The starting design was a 63-residue minibinder that laid its first and third helices against a DinB-like domain-containing protein from unclassified Candidatus Eisenbacteria.

Target sequence: MTESERLAEELDKALNGGAWHGPSWREALEGVSRQAALGRPIPEAHSIAEIVLHATTWHDVVRRRLEGETPQVPDAEDWPPADLPEDDVWSAVLGRLFESGRALCETVRRFPAERLLEQRPRVDDTWFALISGELQHVLYHAGQIAVLKKSTGRV

Starting binder: MDNYEFDNPDEEMGYLALAALKFEAGRMSREEFEELLDEAKERSPGSPRIQRFVDFLESLFLS

Predicted starting complex, target first:
Amino acid sequence: MTESERLAEELDKALNGGAWHGPSWREALEGVSRQAALGRPIPEAHSIAEIVLHATTWHDVVRRRLEGETPQVPDAEDWPPADLPEDDVWSAVLGRLFESGRALCETVRRFPAERLLEQRPRVDDTWFALISGELQHVLYHAGQIAVLKKSTGRV
Amino acid sequence: MDNYEFDNPDEEMGYLALAALKFEAGRMSREEFEELLDEAKERSPGSPRIQRFVDFLESLFLS
Repeated sequence: MTESERLAEELDKALNGGAWHGPSWREALEGVSRQAALGRPIPEAHSIAEIVLHATTWHDVVRRRLEGETPQVPDAEDWPPADLPEDDVWSAVLGRLFESGRALCETVRRFPAERLLEQRPRVDDTWFALISGELQHVLYHAGQIAVLKKSTGRV
Repeated sequence: MDNYEFDNPDEEMGYLALAALKFEAGRMSREEFEELLDEAKERSPGSPRIQRFVDFLESLFLS
């Protein structure tokens, strides 16, 4: 198993489940209604819906960087506003989260392990730092969702 | 722009949430968890976001 395959496995567990600390994103989001996702129990903090859209953005950004693109993320795209007028919009948002997550895992799995410690173009970090940072990002946002879910409503 | 530094409020709230889940699971002592929450408030005394998130975690896990 290459280091890239090991990183992809950890991302997949963080998103989809497995024997690791804390809930996966699938477990954290299980039973979260549209109303609960829009709730803001801490007014100054992001809602579950905003965190989901933010994570979807970063799945795509990290995947594209690994694929050789140089996407930029303006502040408005970093934290898209959550506009969920209907339950099937929420279902579609969740679908995009997990599809973008799957695509990211596949790109990480195929990333040449011998390149992981190379400096990224025009950025002061390595490819490993990009991927491991995204893993940390996925893990800590799963934690946020899990604790917000405990207070924001009915399942 | 990647925001992976500890002065990012969402990142800090994320790590505090993971600590709360570890505490709930018995994988962190109450004293260690309380110390983490106290330190978070001390790092960001003027941040209503961090202050209220810590209060939120205390209400959920320590009440």

The binder's first helix ran along the target helix bearing Tyr140, Gly143 and Val147, with Asp10 hydrogen-bonded to target His46 and Glu24 paired with target Lys150. Its third helix covered the target's Pro41 to Glu44 loop and also reached Val147.

Every structure and effect here came from a computer model's assessment of the interface, and nothing was measured in a lab. Each step mutated the best binder so far, called the reference, and was judged against it.

The first step changed Pro48 to Lys in the third helix, where the proline rested on target Glu44. The predicted effect was positive, and this became the reference. Lysine touched the same glutamate without forming a salt bridge, so the contacts leave the gain unexplained.

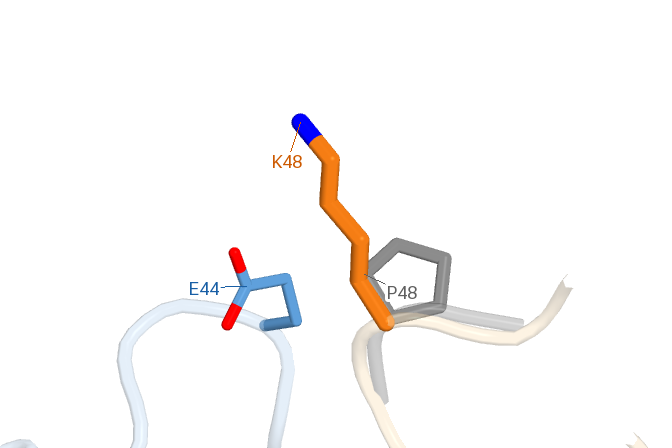
Pro48 to Lys beside Glu44, with the old side chain gray, the new one orange and target residues blue. The close-ups each come from a single predicted structure, whose polar contacts are dashed; the description keeps to bonds found in a majority of the models.

Next came Phe6 to Leu in the binder's opening loop and Glu11 to Leu in its first helix, replacing residues that touched target Trp58 and Tyr140, respectively. The predicted effect was strongly negative. The variant could not be placed reliably, and either the lost ring or the lost polar group could have been responsible.

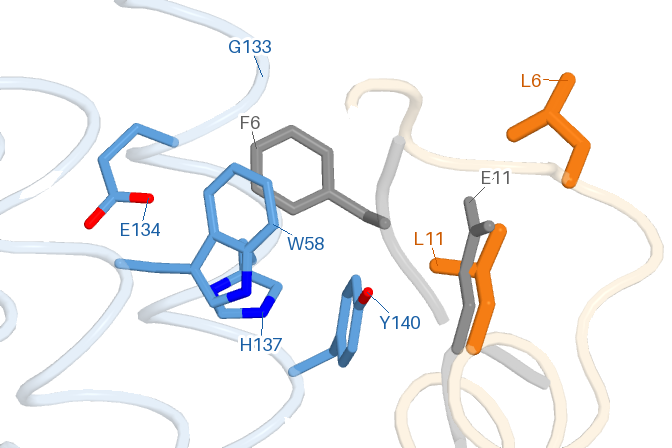
Phe6 to Leu and Glu11 to Leu, overlaid on the earlier pose near target Trp58, His137 and Tyr140.

Pro9 to Ser and Glu11 to Gln both altered the first helix, where the proline had no regular partner and the glutamate lay against target Tyr140. A positive predicted effect carried both into the reference. Ser9 stayed free and Gln11 kept Tyr140, while binder Glu5 gained target Trp58 and a salt bridge to Arg65. The opening loop may have settled better, although its Asp2 now approached the like-charged target Asp125.

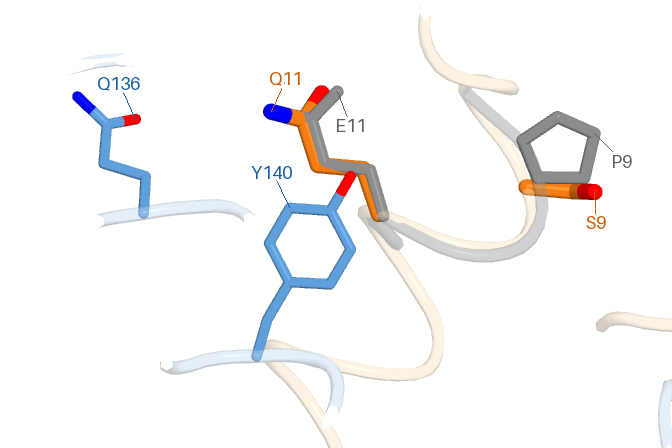
Glu11 to Gln and Pro9 to Ser, with target Gln136 and Tyr140.

Phe6 to Asp was paired with Leu21 to Ile in the first helix. The phenylalanine lay on target Trp58 and His137, the leucine on target Pro23, Ala146 and Val147. Their predicted effect was sharply negative. Asp6 hydrogen-bonded to target His54, Tyr140 and His141 but sat near Asp78, and Ile21 lost Pro23. Repulsion and poorer packing plausibly outweighed the new bonds.

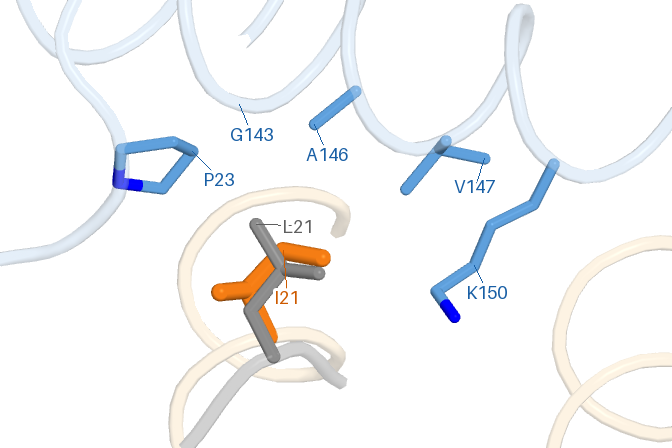
Leu21 to Ile among target Pro23, Ala146 and Val147.

Leu60 to Phe enlarged a third-helix residue that leaned on target Lys150. This had a large negative predicted effect. The ring still met Lys150, but binder Phe56 lost target Pro41 and Leu148, suggesting that the extra bulk disturbed its neighbor.

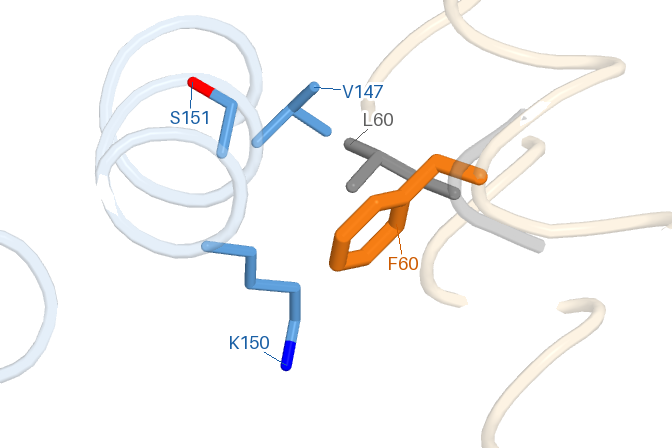
Leu60 to Phe near target Val147, Lys150 and Ser151.

Asp10 to Gly and Glu24 to Arg changed opposite ends of the first helix. Asp10 had hydrogen-bonded to target His46 and Gln144 and touched Trp79, while Glu24 formed the salt bridge with target Lys150. The predicted effect was heavily negative, and no dependable pose emerged. Glycine cannot supply those side-chain bonds and arginine would tend to repel lysine, so either mutation might have been costly.

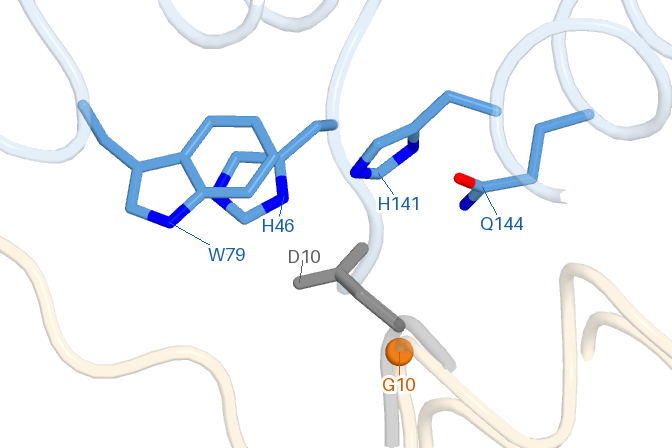
Asp10 to Gly, overlaid on the earlier pose by target His46, Trp79 and Gln144.

Met13 to Gln replaced a first-helix contact with target Ala45. The predicted effect was about neutral, so the reference kept methionine. Glutamine hydrogen-bonded to target Gln144 instead, apparently an even trade.

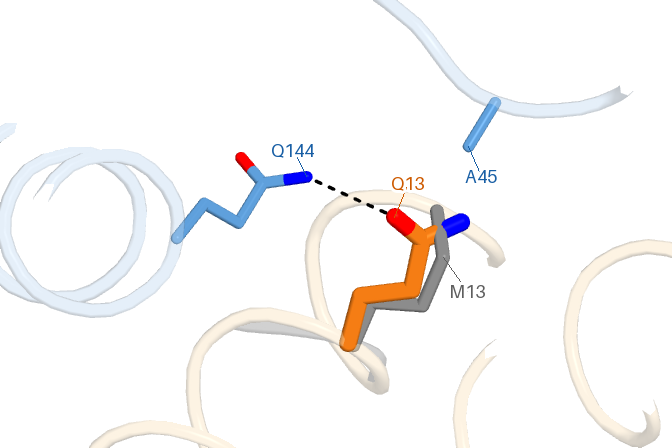
Met13 to Gln with target Ala45 and Gln144.

In the third helix, Arg49 to Tyr replaced a residue that touched target Glu44 and Ala45 and hydrogen-bonded to the Glu44 backbone. A strongly negative predicted effect followed. Tyrosine kept only the packing against Glu44, and binder Phe53 lost target Val147. A broad, rigid ring may fit poorly against this loop.

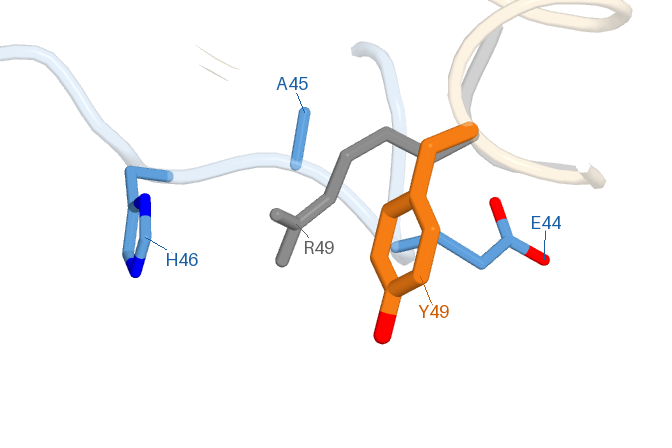
Arg49 to Tyr beside target Glu44, Ala45 and His46.

Asp10 to Thr came with Arg52 to Leu, changing the partner of target His46 and Gln144 and a third-helix residue salt-bridged to target Glu44. Together they had a very negative predicted effect. Thr10 merely touched target Tyr140, and Leu52 met Glu44 with no charge to offer. The missing polar interactions probably mattered, though their shares cannot be separated.

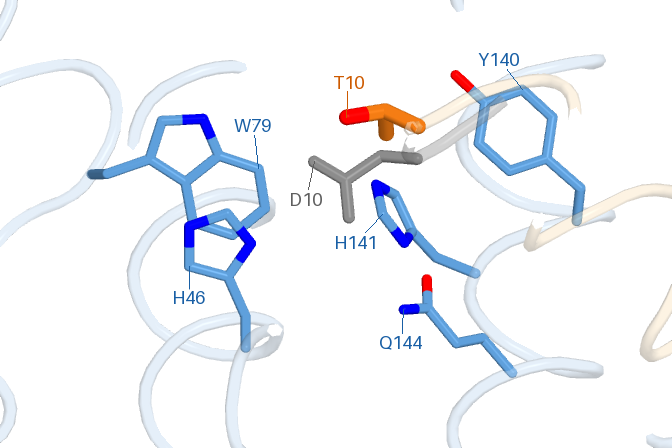
Asp10 to Thr among target His46, Tyr140 and Gln144.

Phe6 to Leu and Leu21 to Ala shrank two side chains, one on target Trp58 and His137, the other on target Pro23, Ala146 and Val147. The predicted effect was severely negative. The binder found no convincing placement, perhaps because too much nonpolar surface had gone.

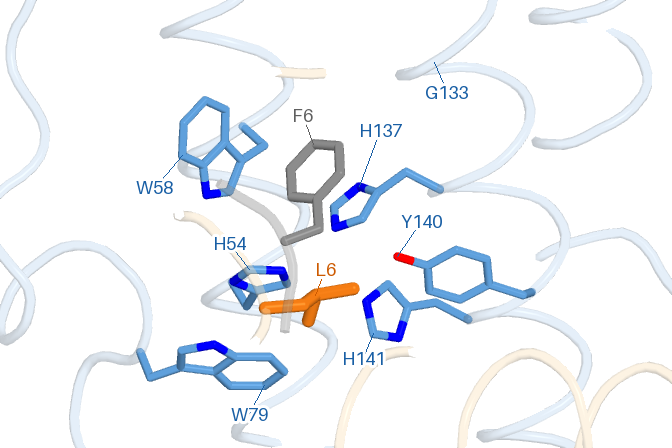
Phe6 to Leu with target His54, Trp58 and His137.

Met13 to Gln returned alongside Arg49 to Val. Both old residues touched target Ala45, and the arginine also bonded to the backbone of target Glu44. The predicted effect was positive, and both joined the reference. Gln13 again bonded to target Gln144, while Val49 kept Glu44 and Ala45 without the backbone bond. Since Gln13 alone had been neutral, the compact valine likely helped, by itself or with the glutamine.

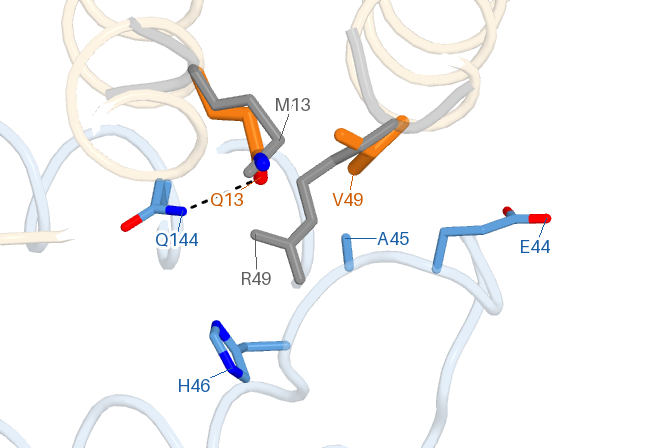
Arg49 to Val and Met13 to Gln near target Glu44, Ala45 and Gln144.

Leu21 to Ala and Phe61 to Ala trimmed residues that converged on target Val147 from the first and third helices, with Phe61 also touching target Lys150. The predicted effect was large and negative. Neither alanine held a lasting contact, presumably because a methyl group could not reach this patch.

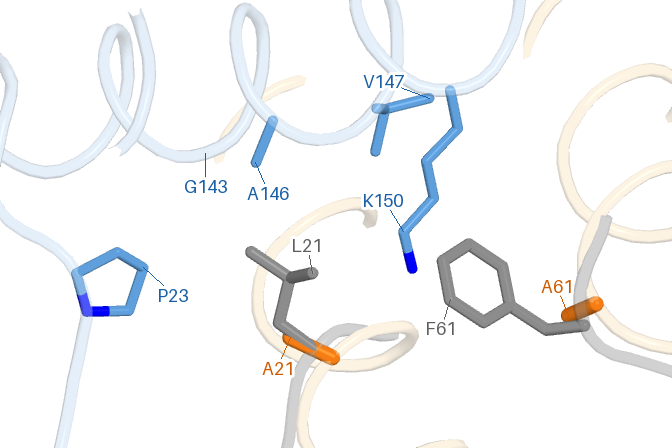
Leu21 to Ala and Phe61 to Ala around target Pro23, Val147 and Lys150.

Lys48 to Pro restored the original residue where lysine rested on target Glu44. The predicted effect was negligible, and lysine stayed. Proline only grazed Glu44, so lysine's earlier advantage may have depended on the surrounding sequence.

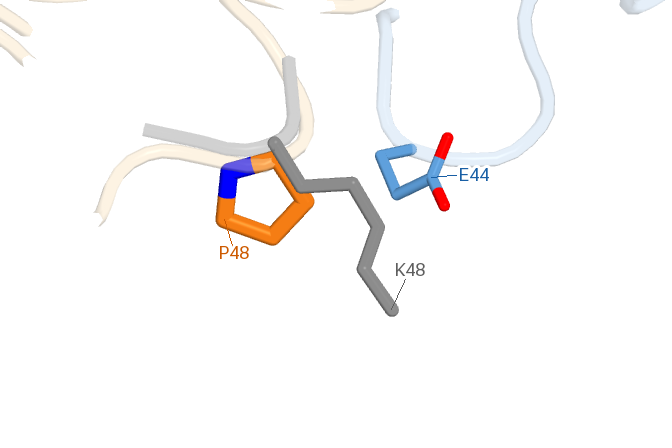
Lys48 to Pro beside target Glu44.

Phe6 to Thr and Phe53 to Leu removed two rings, one on target His54, Trp58 and His137, the other reaching from the third helix to target Ile42 and Val147. The predicted effect was steeply negative. Thr6 hydrogen-bonded to target Asp78, Leu53 kept only Ile42, and binder Gln13 lost its bond to target Gln144. Reduced packing at either site could account for this.

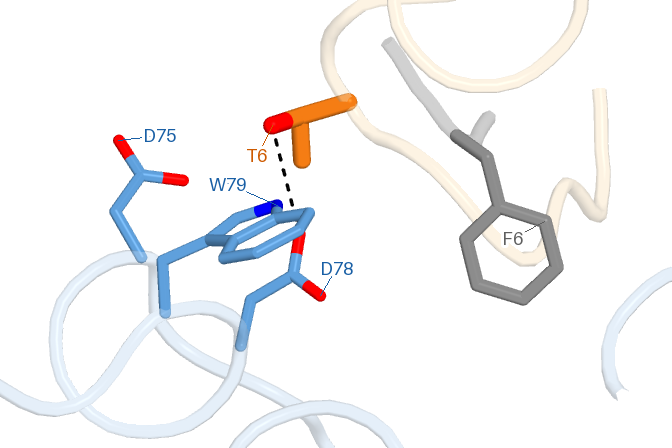
Phe6 to Thr near target Asp75, Asp78 and Trp79, with the old binder overlaid on the new pose.

Tyr4 to Trp changed a loop residue that by then had no stable partner, while Asp10 to Ser changed the one bonded to target His46 and Gln144. The predicted effect came out negative. Trp4 gained target Trp58, Ala129, Leu130 and Gly133, but Ser10 only brushed its surroundings. The added packing apparently could not make up for the lost hydrogen bonds.

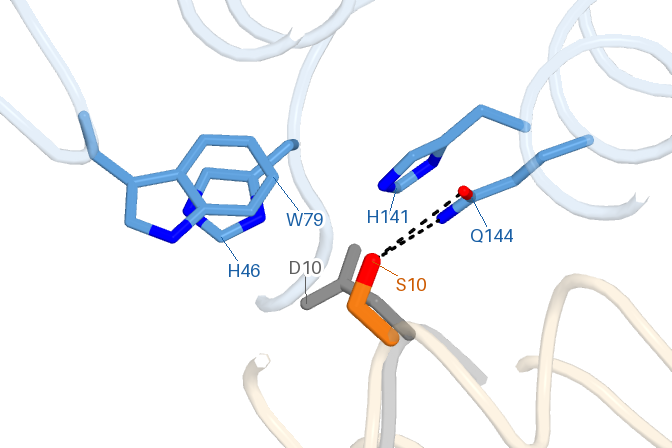
Asp10 to Ser with target His46, Trp79, His141 and Gln144.

Asp10 to Asn was then tried alone, at the site bonded to target His46 and Gln144 and flanked by Trp79 and His141. The predicted effect was essentially nil, leaving aspartate in the reference. Asparagine kept all those contacts, suggesting that shape and hydrogen bonding mattered more here than charge.

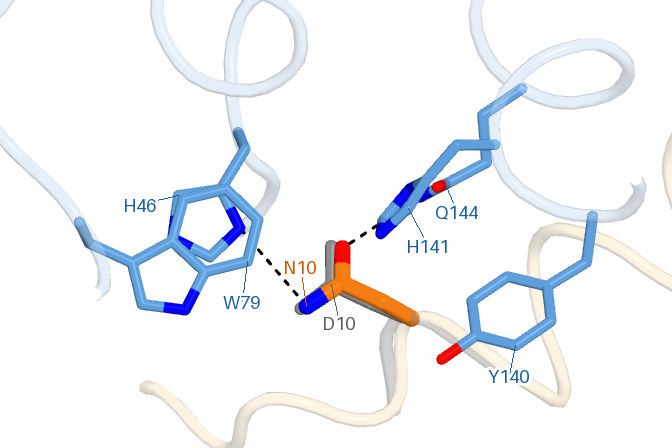
Asp10 to Asn among target His46, Trp79, His141 and Gln144.

Leu21 to Ala was combined with Leu57 to Met in the third helix. Both leucines touched target Val147, and Leu21 also met target Pro23 and Ala146. The pair's predicted effect was strongly negative. Met57 retained Val147, whereas Ala21 fell out of contact and binder Leu18 lost target Gly143. That points toward position 21, although it was never mutated alone.

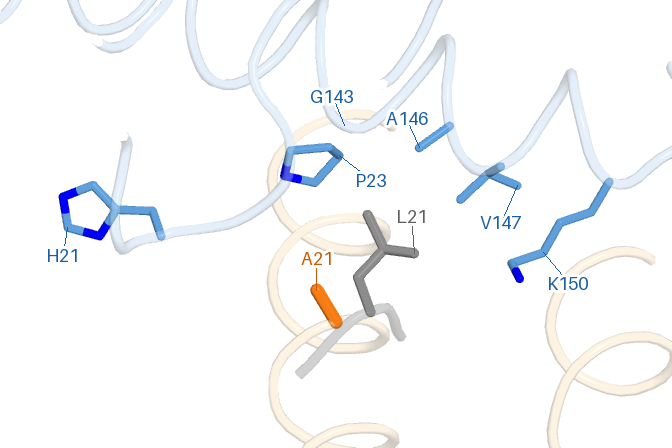
Leu21 to Ala facing target Pro23, Ala146 and Val147.

Asp2 to Gly removed the loop charge near target Asp125, and Asp38 to Ala changed a second-helix residue with no consistent target partner. The predicted effect was roughly neutral, and neither was kept. Neither new residue engaged the target, so the repulsion had probably cost little.

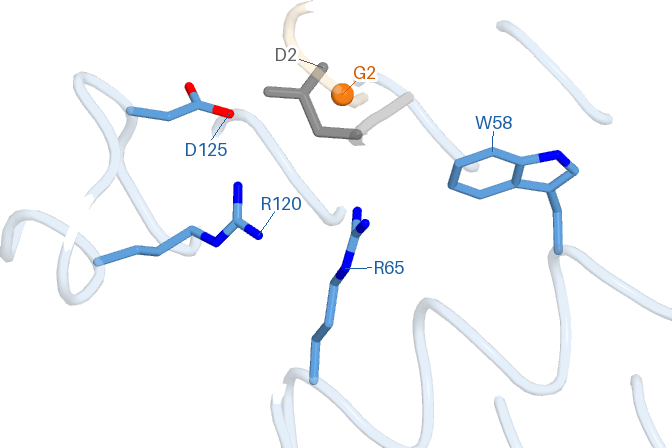
Asp2 to Gly with target Trp58, Arg65, Arg120 and Asp125.

The best design overall carried Pro9 to Ser, Glu11 to Gln, Met13 to Gln, Pro48 to Lys and Arg49 to Val. Their combined predicted effect was strongly positive relative to the start, and the interface was modelled with confidence.

Final binder: MDNYEFDNSDQEQGYLALAALKFEAGRMSREEFEELLDEAKERSPGSKVIQRFVDFLESLFLS

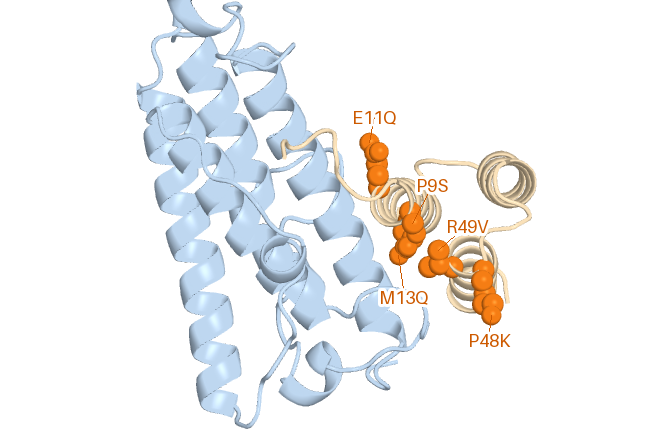
The final complex, with the target pale blue, the binder pale orange and side chains that differ from the start as orange spheres.

Against this target, the predictions favor substantial nonpolar side chains at two patches. Binder Phe6 covers target His54, Trp58 and His137, while binder Leu21, Phe53, Phe56, Leu57 and Phe61 surround target Val147. Much of that evidence came from paired mutations, so individual contributions remain uncertain.

Between the patches, they favor Asp or Asn at binder position 10 to bond with target His46 and Gln144, alongside Ser9 and Gln11 taken together. A compact Val49, tested with Gln13, suits the target's Glu44 and Ala45, and the salt bridges from binder Glu24 and Arg52 to target Lys150 and Glu44 appear worth keeping. The changes to avoid are shrinking the nonpolar anchors, adding rings at binder positions 49 or 60, and giving up the hydrogen bonds at position 10, even for extra packing elsewhere.